Designing a minibinder for a Vibrio DUF1284 protein

A tryptophan, flanked by a glutamine and a lysine, marks the binding site on this target, a DUF1284 domain-containing protein from Vibrio sp. SS-MA-C1-2.

Target sequence: MIKLRPHHLLCCLTFSGKGYTQAFIDNYYQIIGRLKKQEKVKIVASPDDICSPVCQDKSHHCFESRITARDQAVLEDFERYTDLHLKVDSIIEPNLLFNDEIQKFFKQDLIRTGCIDCQWKDLCDLEAENNFSSAVLNRKEV

Starting binder, 65 residues: GLLHNYNFSGKSLARAERMIRRAAEENPEAAREMRRAYDEAKRNGKSDDEAYLEAVDVHVMYFPQ

Predicted complex (target, then binder):
Amino acid sequence: MIKLRPHHLLCCLTFSGKGYTQAFIDNYYQIIGRLKKQEKVKIVASPDDICSPVCQDKSHHCFESRITARDQAVLEDFERYTDLHLKVDSIIEPNLLFNDEIQKFFKQDLIRTGCIDCQWKDLCDLEAENNFSSAVLNRKEV
Amino acid sequence: GLLHNYNFSGKSLARAERMIRRAAEENPEAAREMRRAYDEAKRNGKSDDEAYLEAVDVHVMYFPQ
Repeated sequence: MIKLRPHHLLCCLTFSGKGYTQAFIDNYYQIIGRLKKQEKVKIVASPDDICSPVCQDKSHHCFESRITARDQAVLEDFERYTDLHLKVDSIIEPNLLFNDEIQKFFKQDLIRTGCIDCQWKDLCDLEAENNFSSAVLNRKEV
Repeated sequence: GLLHNYNFSGKSLARAERMIRRAAEENPEAAREMRRAYDEAKRNGKSDDEAYLEAVDVHVMYFPQ
């Protein structure tokens, strides 16, 4: 089961292989591979399986209150625009989180309240403008 | 690895400026290094799109997703 905090639901849509360290990148690729195989997701608070390799450092951003507020904003947006009723401890299939309808909501800024102050917002905008075609989640496997 | 093939819509300078401004609010060193990378790429004859992506390569070292 893959543990994801709420704002990483948006980051997984846009991850293009750029990241903090090679270990972070390798871990992210492995998690996306498991999502593509439809391994179930558990919605968690912090830390999750994407950020756990870097959250051992207490000065790391994953413990900041503004990141927790971003998670809450994502949950509220999903409640507003989907029937998923996501909350901490929800278990859900990846194809309900990562599909064309969710990508459409992302492009329409309906689910991006948490992105407003995100350091990655401008790159994520570029991904959405290009229909997520570079995102690892959307790449065809060989 | 496919970002260099994206349509940047002629907005890469503005995109870089916003990214650097956001970085400066949290980490002034990151913003200085990103600006330096952008300006060096431009000085070496690279496009705004290429310079933006080089600034992104600096950004990722300071700000995990």

All structures and binding outcomes here are computed predictions, not laboratory measurements. Each design alters the working design, the best so far, which is initially the starting binder. Changes are always to the binder, and the partners a binder residue touches are always the target's.

Problem. Binder Tyr6 hydrogen-bonds to target Glu127, Glu26 pairs with Arg66, and Phe63 rests on Gln119. Is Y6L/E26Q/F63A a predicted downgrade?

Solution. Yes, a downgrade. Leu6 stays against target Leu126 but lacks tyrosine's hydrogen bonds, Gln26 loses the salt bridge, and Ala63 touches only Trp120. Removing two aromatic rings may leave too little surface covered.

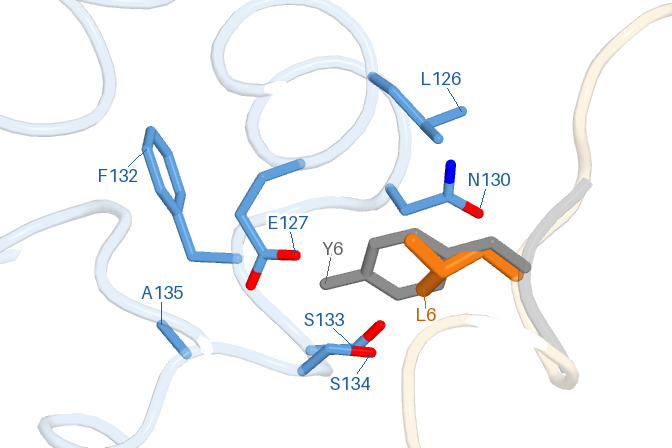
Y6L near target Leu126, Glu127 and Asn130, with the old side chain gray, the new one orange and target residues blue. Each close-up shows one of several predicted models, with close polar atoms joined by dashes; only those that persist from model to model count as bonds in the text.

Problem. Binder Phe8 touches target Leu126, while His59, in helix 3, meets Trp120 and hydrogen-bonds to the Gln119 backbone. Does F8W/H59I improve predicted binding?

Solution. No, it is far worse. Both replacements keep their neighbors, but the hydrogen bond disappears, as do contacts from binder Leu2 and Leu3. Branched isoleucine may fit here less well than a flat ring.

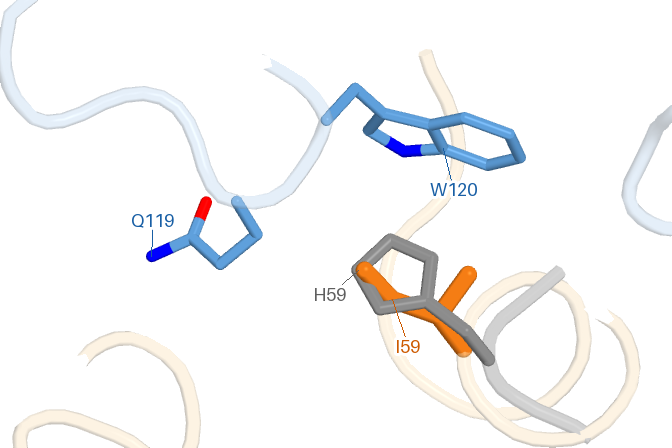
H59I beside target Gln119 and Trp120.

Problem. In binder helix 1, Arg18 pairs with target Asp122, and the Ala23 backbone hydrogen-bonds to Gln119. After R18M/A23R, does predicted binding go down?

Solution. Yes, sharply. The binder can no longer be placed reliably, so its contacts are unknown. The lost charge at 18 and added bulk at 23 are both plausible causes.

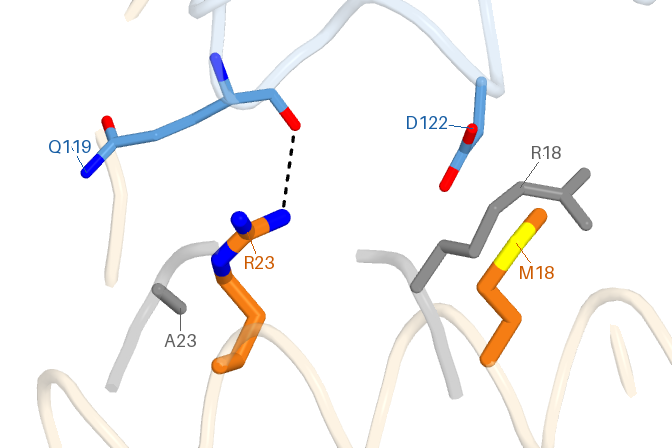
R18M/A23R with target Gln119 and Asp122.

Problem. Binder Leu2 touches target Ser134, and Val60, in helix 3, lies against Lys18, Gly19 and Trp120. Should L2V/V60S count as a predicted downgrade?

Solution. No, essentially a lateral move. Val2 has no stable partner, while Ser60 hydrogen-bonds to the target backbone at Gly19 and, through its own backbone, Tyr20. These bonds may offset the lost packing.

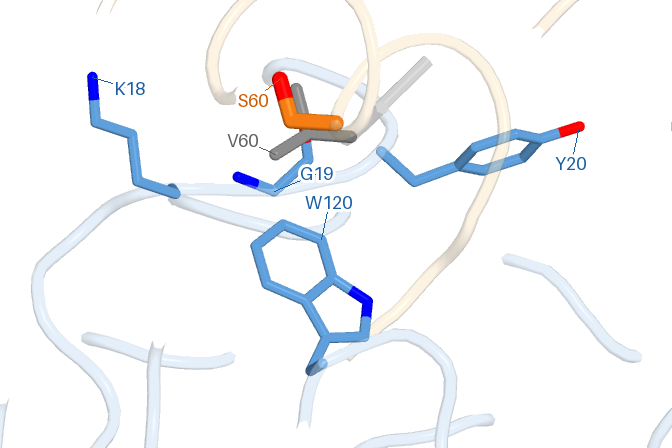
V60S among target Lys18, Gly19, Tyr20 and Trp120.

Problem. In the binder's loops, Phe8 covers target Leu126, and Phe63 meets Gln119 and Trp120. Is F8H/F63L expected to bind better?

Solution. No, it is expected to bind worse. The binder shifts, leaving His8 grazing target Glu129 and Leu63 grazing Trp120. One or both phenylalanines probably help hold it in position.

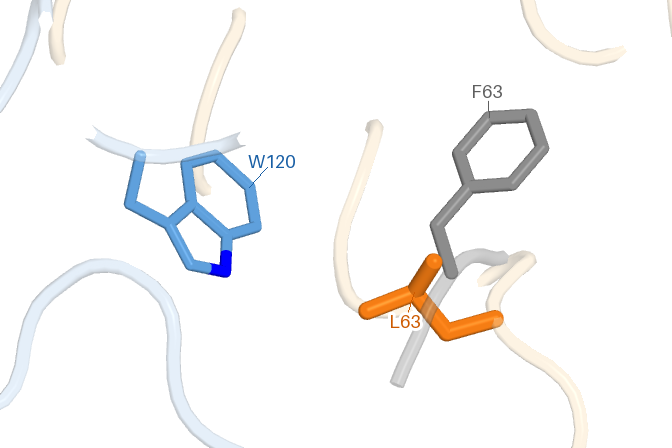
F63L near target Trp120, with the old binder overlaid on the new pose.

Problem. Binder Phe8 sits on target Leu126, whereas Ser9 and Tyr62 have no lasting partners. Does predicted binding fall after F8Q/S9V/Y62H?

Solution. Yes, steeply. None of the new residues holds a target contact, and binder Leu2 and Leu3 lose theirs. Polar glutamine is probably a poor substitute for a hydrophobic ring against leucine, though the other changes may contribute.

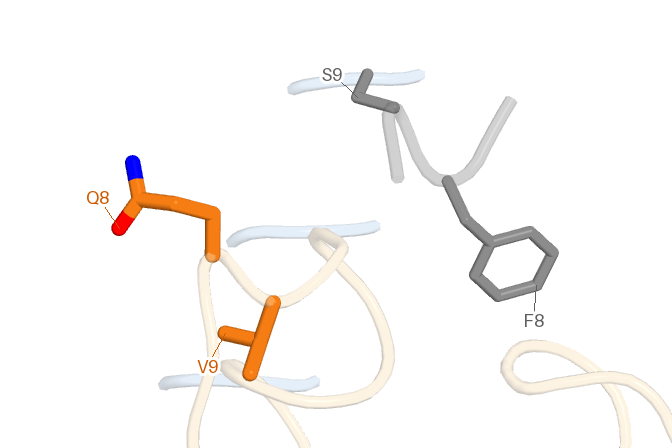
F8Q/S9V, with the old binder overlaid on the new pose and no target residue near enough to draw.

Problem. Binder His59 and Val60 both contact target Trp120, which Pro64, in the tail, only brushes. Is H59L/V60L/P64I a predicted step down?

Solution. Yes, a large one. The leucines keep the old packing partners, and Ile64 reaches target Tyr20 and Val54, but binder positions 59 and 6 lose hydrogen bonds to the target backbone. Extra aliphatic surface apparently cannot compensate.

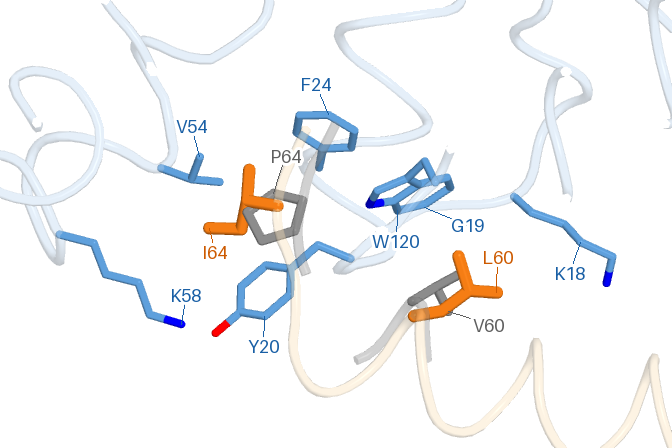
V60L/P64I near target Lys18, Tyr20, Val54 and Trp120.

Problem. Binder Leu2 meets target Ser134, Glu26 pairs with Arg66, and the terminal Gln65 leans on Trp120. Does L2H/E26W/Q65F strengthen modelled binding?

Solution. No, it stays about the same. His2 finds target Arg139, Trp26 lies over Arg66 and its surroundings, and Phe65 nestles among Cys11, Phe15, Tyr28 and Trp120. Losing the salt bridge and helix 1's backbone bonds to Gln119 may cancel these gains.

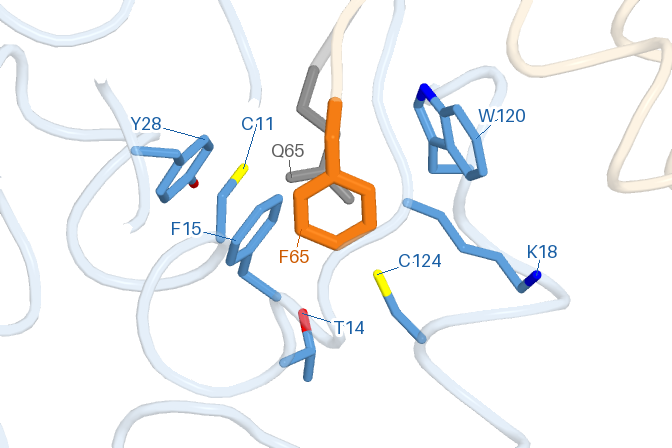
Q65F among target Cys11, Phe15, Tyr28 and Trp120.

Problem. Binder Leu3 touches target Ser16 and Lys18, and His59 lies against Gln119 and Trp120. After L3S/H59F, does predicted binding go down?

Solution. No, it goes up, and this becomes the working design. Phe59 keeps both neighbors without histidine's hydrogen bond, Ser3 skims target Ser133, and binder Tyr52 gains Leu123 and Leu126. Since the designs with isoleucine or leucine at 59 fare badly, a flat hydrophobic ring may be what suits this spot.

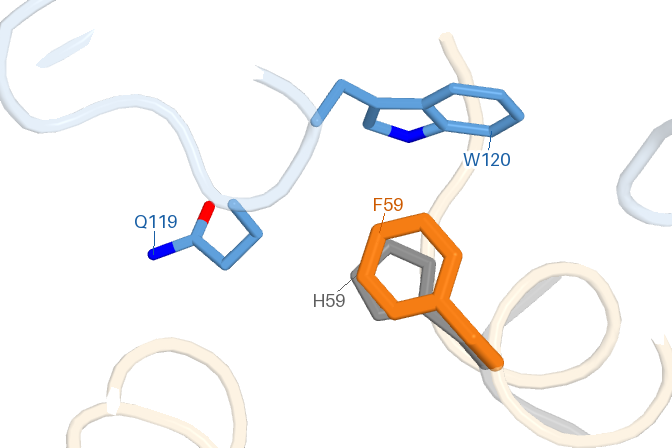
H59F beside target Gln119 and Trp120.

Problem. The backbone of binder Asn7 bonds to target Asn130, while Arg22, in helix 1, pairs with Asp122 and bonds to the Ile116 backbone. Is N7Q/R22Y a predicted downgrade from the working design?

Solution. Yes, a severe one. Gln7 preserves the backbone bond, but Tyr22 retains only a contact with target Gln119. Losing the positive charge beside Asp122 is the likelier cause.

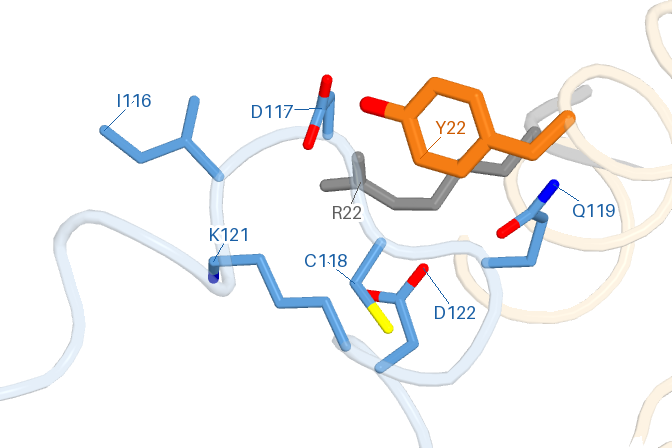
R22Y near target Ile116, Gln119 and Asp122.

Problem. Binder Glu26 forms a salt bridge with target Arg66, and Val56, in helix 3, touches Lys18 and Leu123. Does E26V/V56I improve predicted binding?

Solution. No, it stays about level, and neither change is kept. Val26 only brushes target Arg66 and Gln119, and Ile56 keeps Leu123. The Arg66 salt bridge therefore seems dispensable.

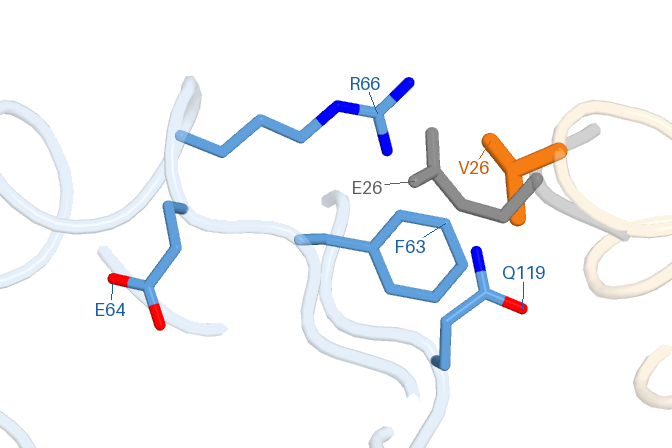
E26V near target Arg66 and Gln119.

Problem. Binder Glu26 pairs with target Arg66, Tyr52 covers Leu123 and Leu126, and Val60 meets Lys18, Gly19 and Trp120. Does computed binding drop after E26V/Y52F/V60Y?

Solution. No, it rises, and all three changes enter the working design. Val26 hardly reaches the target, Phe52 and Tyr60 keep their predecessors' partners, and binder Met19 gains Asp122. The contacts do not settle the cause, though tyrosine may fill the space beside Trp120 more fully and phenylalanine may better suit the leucines.

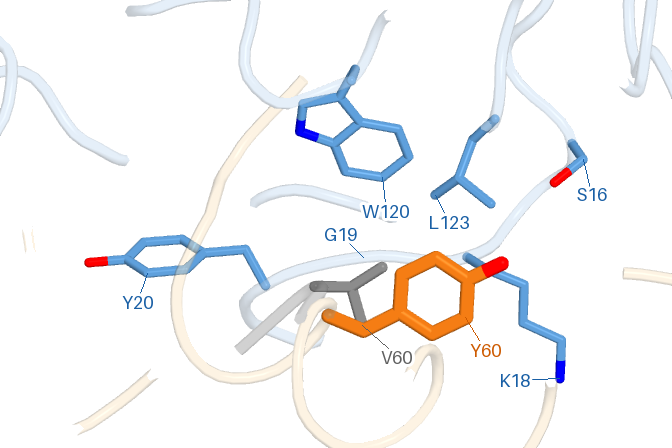
V60Y among target Lys18, Gly19, Tyr20 and Trp120.

Problem. Binder Tyr6 rests on target Leu126 and hydrogen-bonds to Glu127 and Ser134, while Arg22 pairs with Asp122. Should Y6H/R22H count as a predicted downgrade?

Solution. Yes, a downgrade. His6 keeps only target Asn130, and His22 makes faint contact with Cys118 and Gln119. Histidine seems too small and polar for position 6, and too short and weakly charged for the salt bridge.

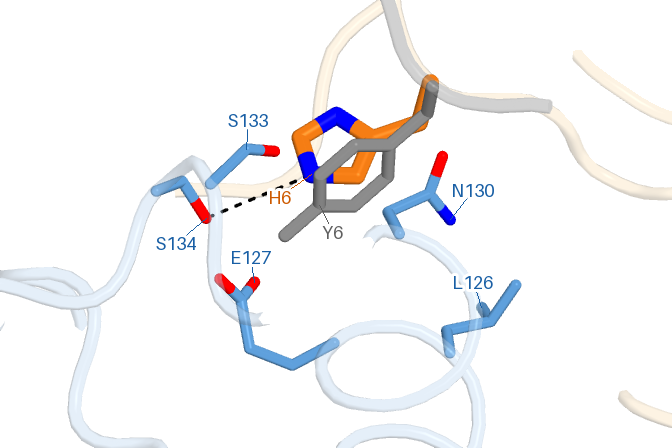
Y6H near target Leu126, Glu127 and Asn130.

Problem. In the binder's opening loop, Leu2 grazes target Ser134, and Tyr6 hydrogen-bonds to Glu127 and Ser134. Is L2P/Y6F expected to bind better?

Solution. Yes, predicted binding goes up, and the working design takes both changes. Pro2 settles on target Leu123 and Leu126, Phe6 keeps tyrosine's neighbors, and the binder's Gly1 backbone bonds to Ser16, Glu127 and Ser134. Proline may stiffen the loop, while removing the hydroxyl may free those polar partners for Gly1.

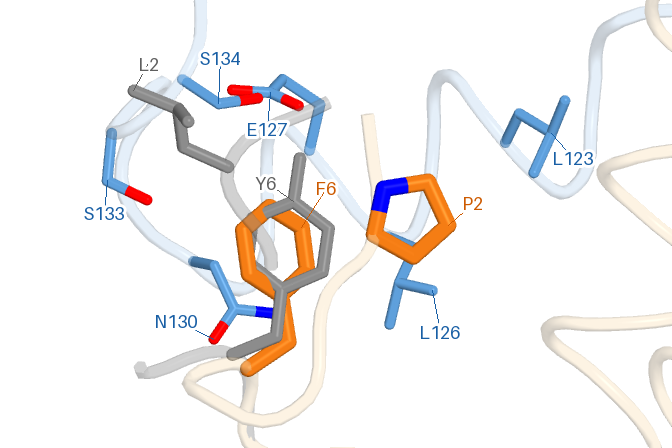
L2P/Y6F near target Leu123, Leu126, Glu127 and Ser134.

Problem. Binder Phe6 lies against target Leu126 and Asn130, and Arg15, in helix 1, pairs with Glu129. After F6S/R15W, does predicted binding go down?

Solution. Yes, by a wide margin. Ser6 loses hold of the target, and Trp15 lies across Asp122, Asp125 and Leu126 without a salt bridge. Serine probably leaves a gap, and neutral tryptophan cannot balance that acidic surface.

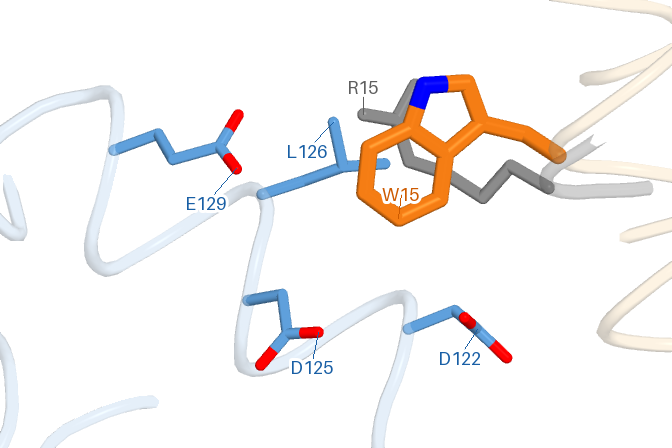
R15W near target Asp122, Asp125, Leu126 and Glu129.

Problem. Binder Phe59 contacts target Gln119, Trp120 and Leu123, and Tyr60 spans Lys18 to Tyr20 as well as Trp120. Is F59H/Y60V a predicted step down?

Solution. Yes, a large one. Restoring the starting residues recovers the hydrogen bond to target Gln119, but position 59 loses Leu123 and position 60 its backbone bond to Tyr20. This supports the larger aromatic pair without separating their contributions.

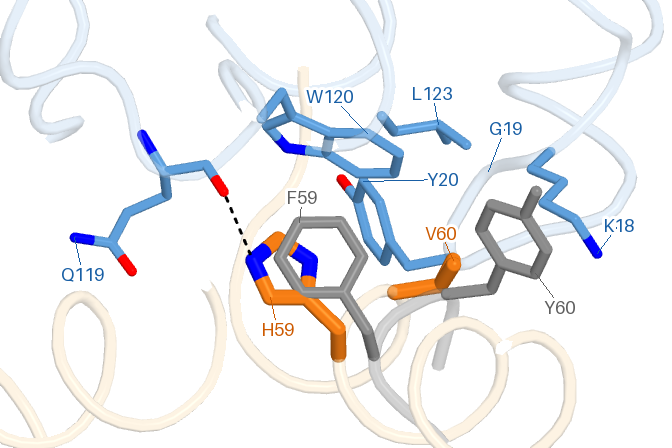
F59H/Y60V near target Tyr20, Gln119, Trp120 and Leu123.

Problem. Binder Phe6 covers target Leu126 and Asn130, and Pro64 sits against Tyr20 and Phe24. Does F6S/P64V strengthen modelled binding?

Solution. No, it weakens it. Val64 reproduces proline's contacts, whereas Ser6 only skims target Asn130. The missing ring at 6 is the likelier explanation.

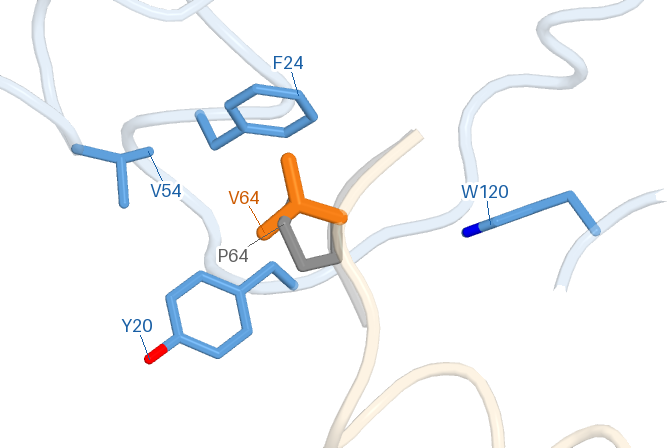
P64V near target Tyr20, Phe24 and Trp120.

Problem. Binder Arg15 pairs with target Glu129, and Gln65 hydrogen-bonds to Thr14. Does predicted binding fall after R15K/Q65S?

Solution. Yes, steeply. Lys15 keeps only target Leu126, and Ser65 touches Phe24 and Trp120 but misses Thr14. Both changes preserve general chemistry, so reach and hydrogen-bonding geometry probably matter at one or both positions.

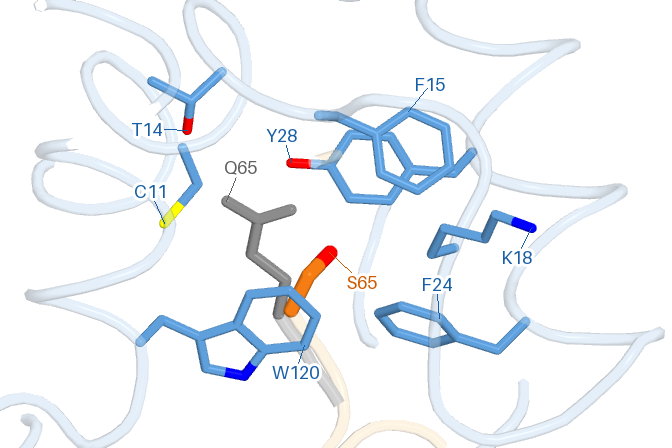
Q65S near target Thr14, Phe24 and Trp120.

Problem. Binder Arg18 and Arg22 both pair with target Asp122, and Tyr60 lies beside Trp120. Is R18M/R22K/Y60D a predicted downgrade?

Solution. Yes, a severe one, with no trustworthy bound arrangement to inspect. Removing both arginines from target Asp122 and replacing an interface ring with a carboxylate could each be costly.

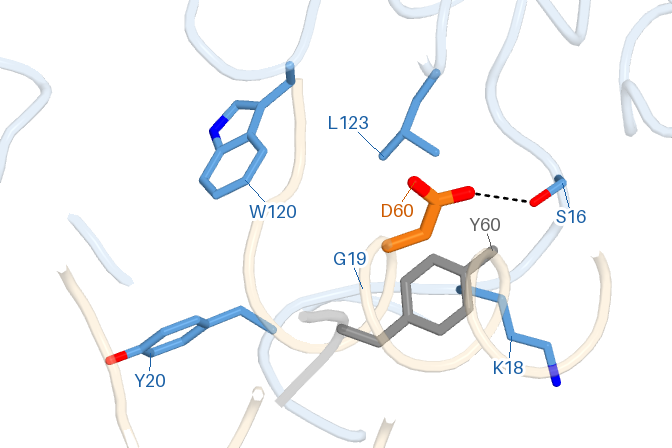
Y60D with target Lys18, Tyr20 and Trp120.

The best design overall carries L2P/L3S/Y6F/E26V/Y52F/H59F/V60Y. Its interface is confidently modelled, and it is predicted to bind far better than the starting binder.

Final sequence: GPSHNFNFSGKSLARAERMIRRAAEVNPEAAREMRRAYDEAKRNGKSDDEAFLEAVDVFYMYFPQ

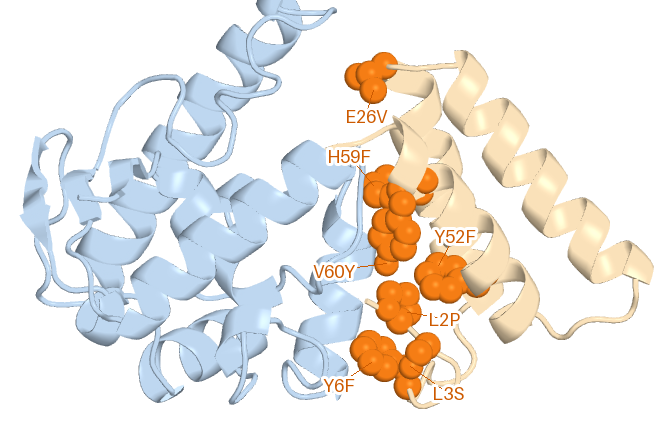
The final complex, with the target pale blue, the binder pale orange and side chains that differ from the start as orange spheres.

The predictions favor a binder that covers two hydrophobic areas with rings, although changes made in groups leave individual credit uncertain. Around target Trp120, they favor binder Phe59 and Tyr60, supported by Phe63 and a Gln65 long enough to reach target Thr14. Along target Leu123 and Leu126, they favor binder Pro2, Phe6, Phe8 and Phe52.

They also favor arginines on binder helix 1, with Arg15 facing target Glu129 and Arg18 and Arg22 facing Asp122. Binder position 26 appears tolerant and needs no charge. The things to avoid are replacing those arginines, putting small or aliphatic residues at 6 or 63, polar ones at 8, aliphatic ones at 59 or an acid at 60, and assuming that added contacts alone will raise predicted binding.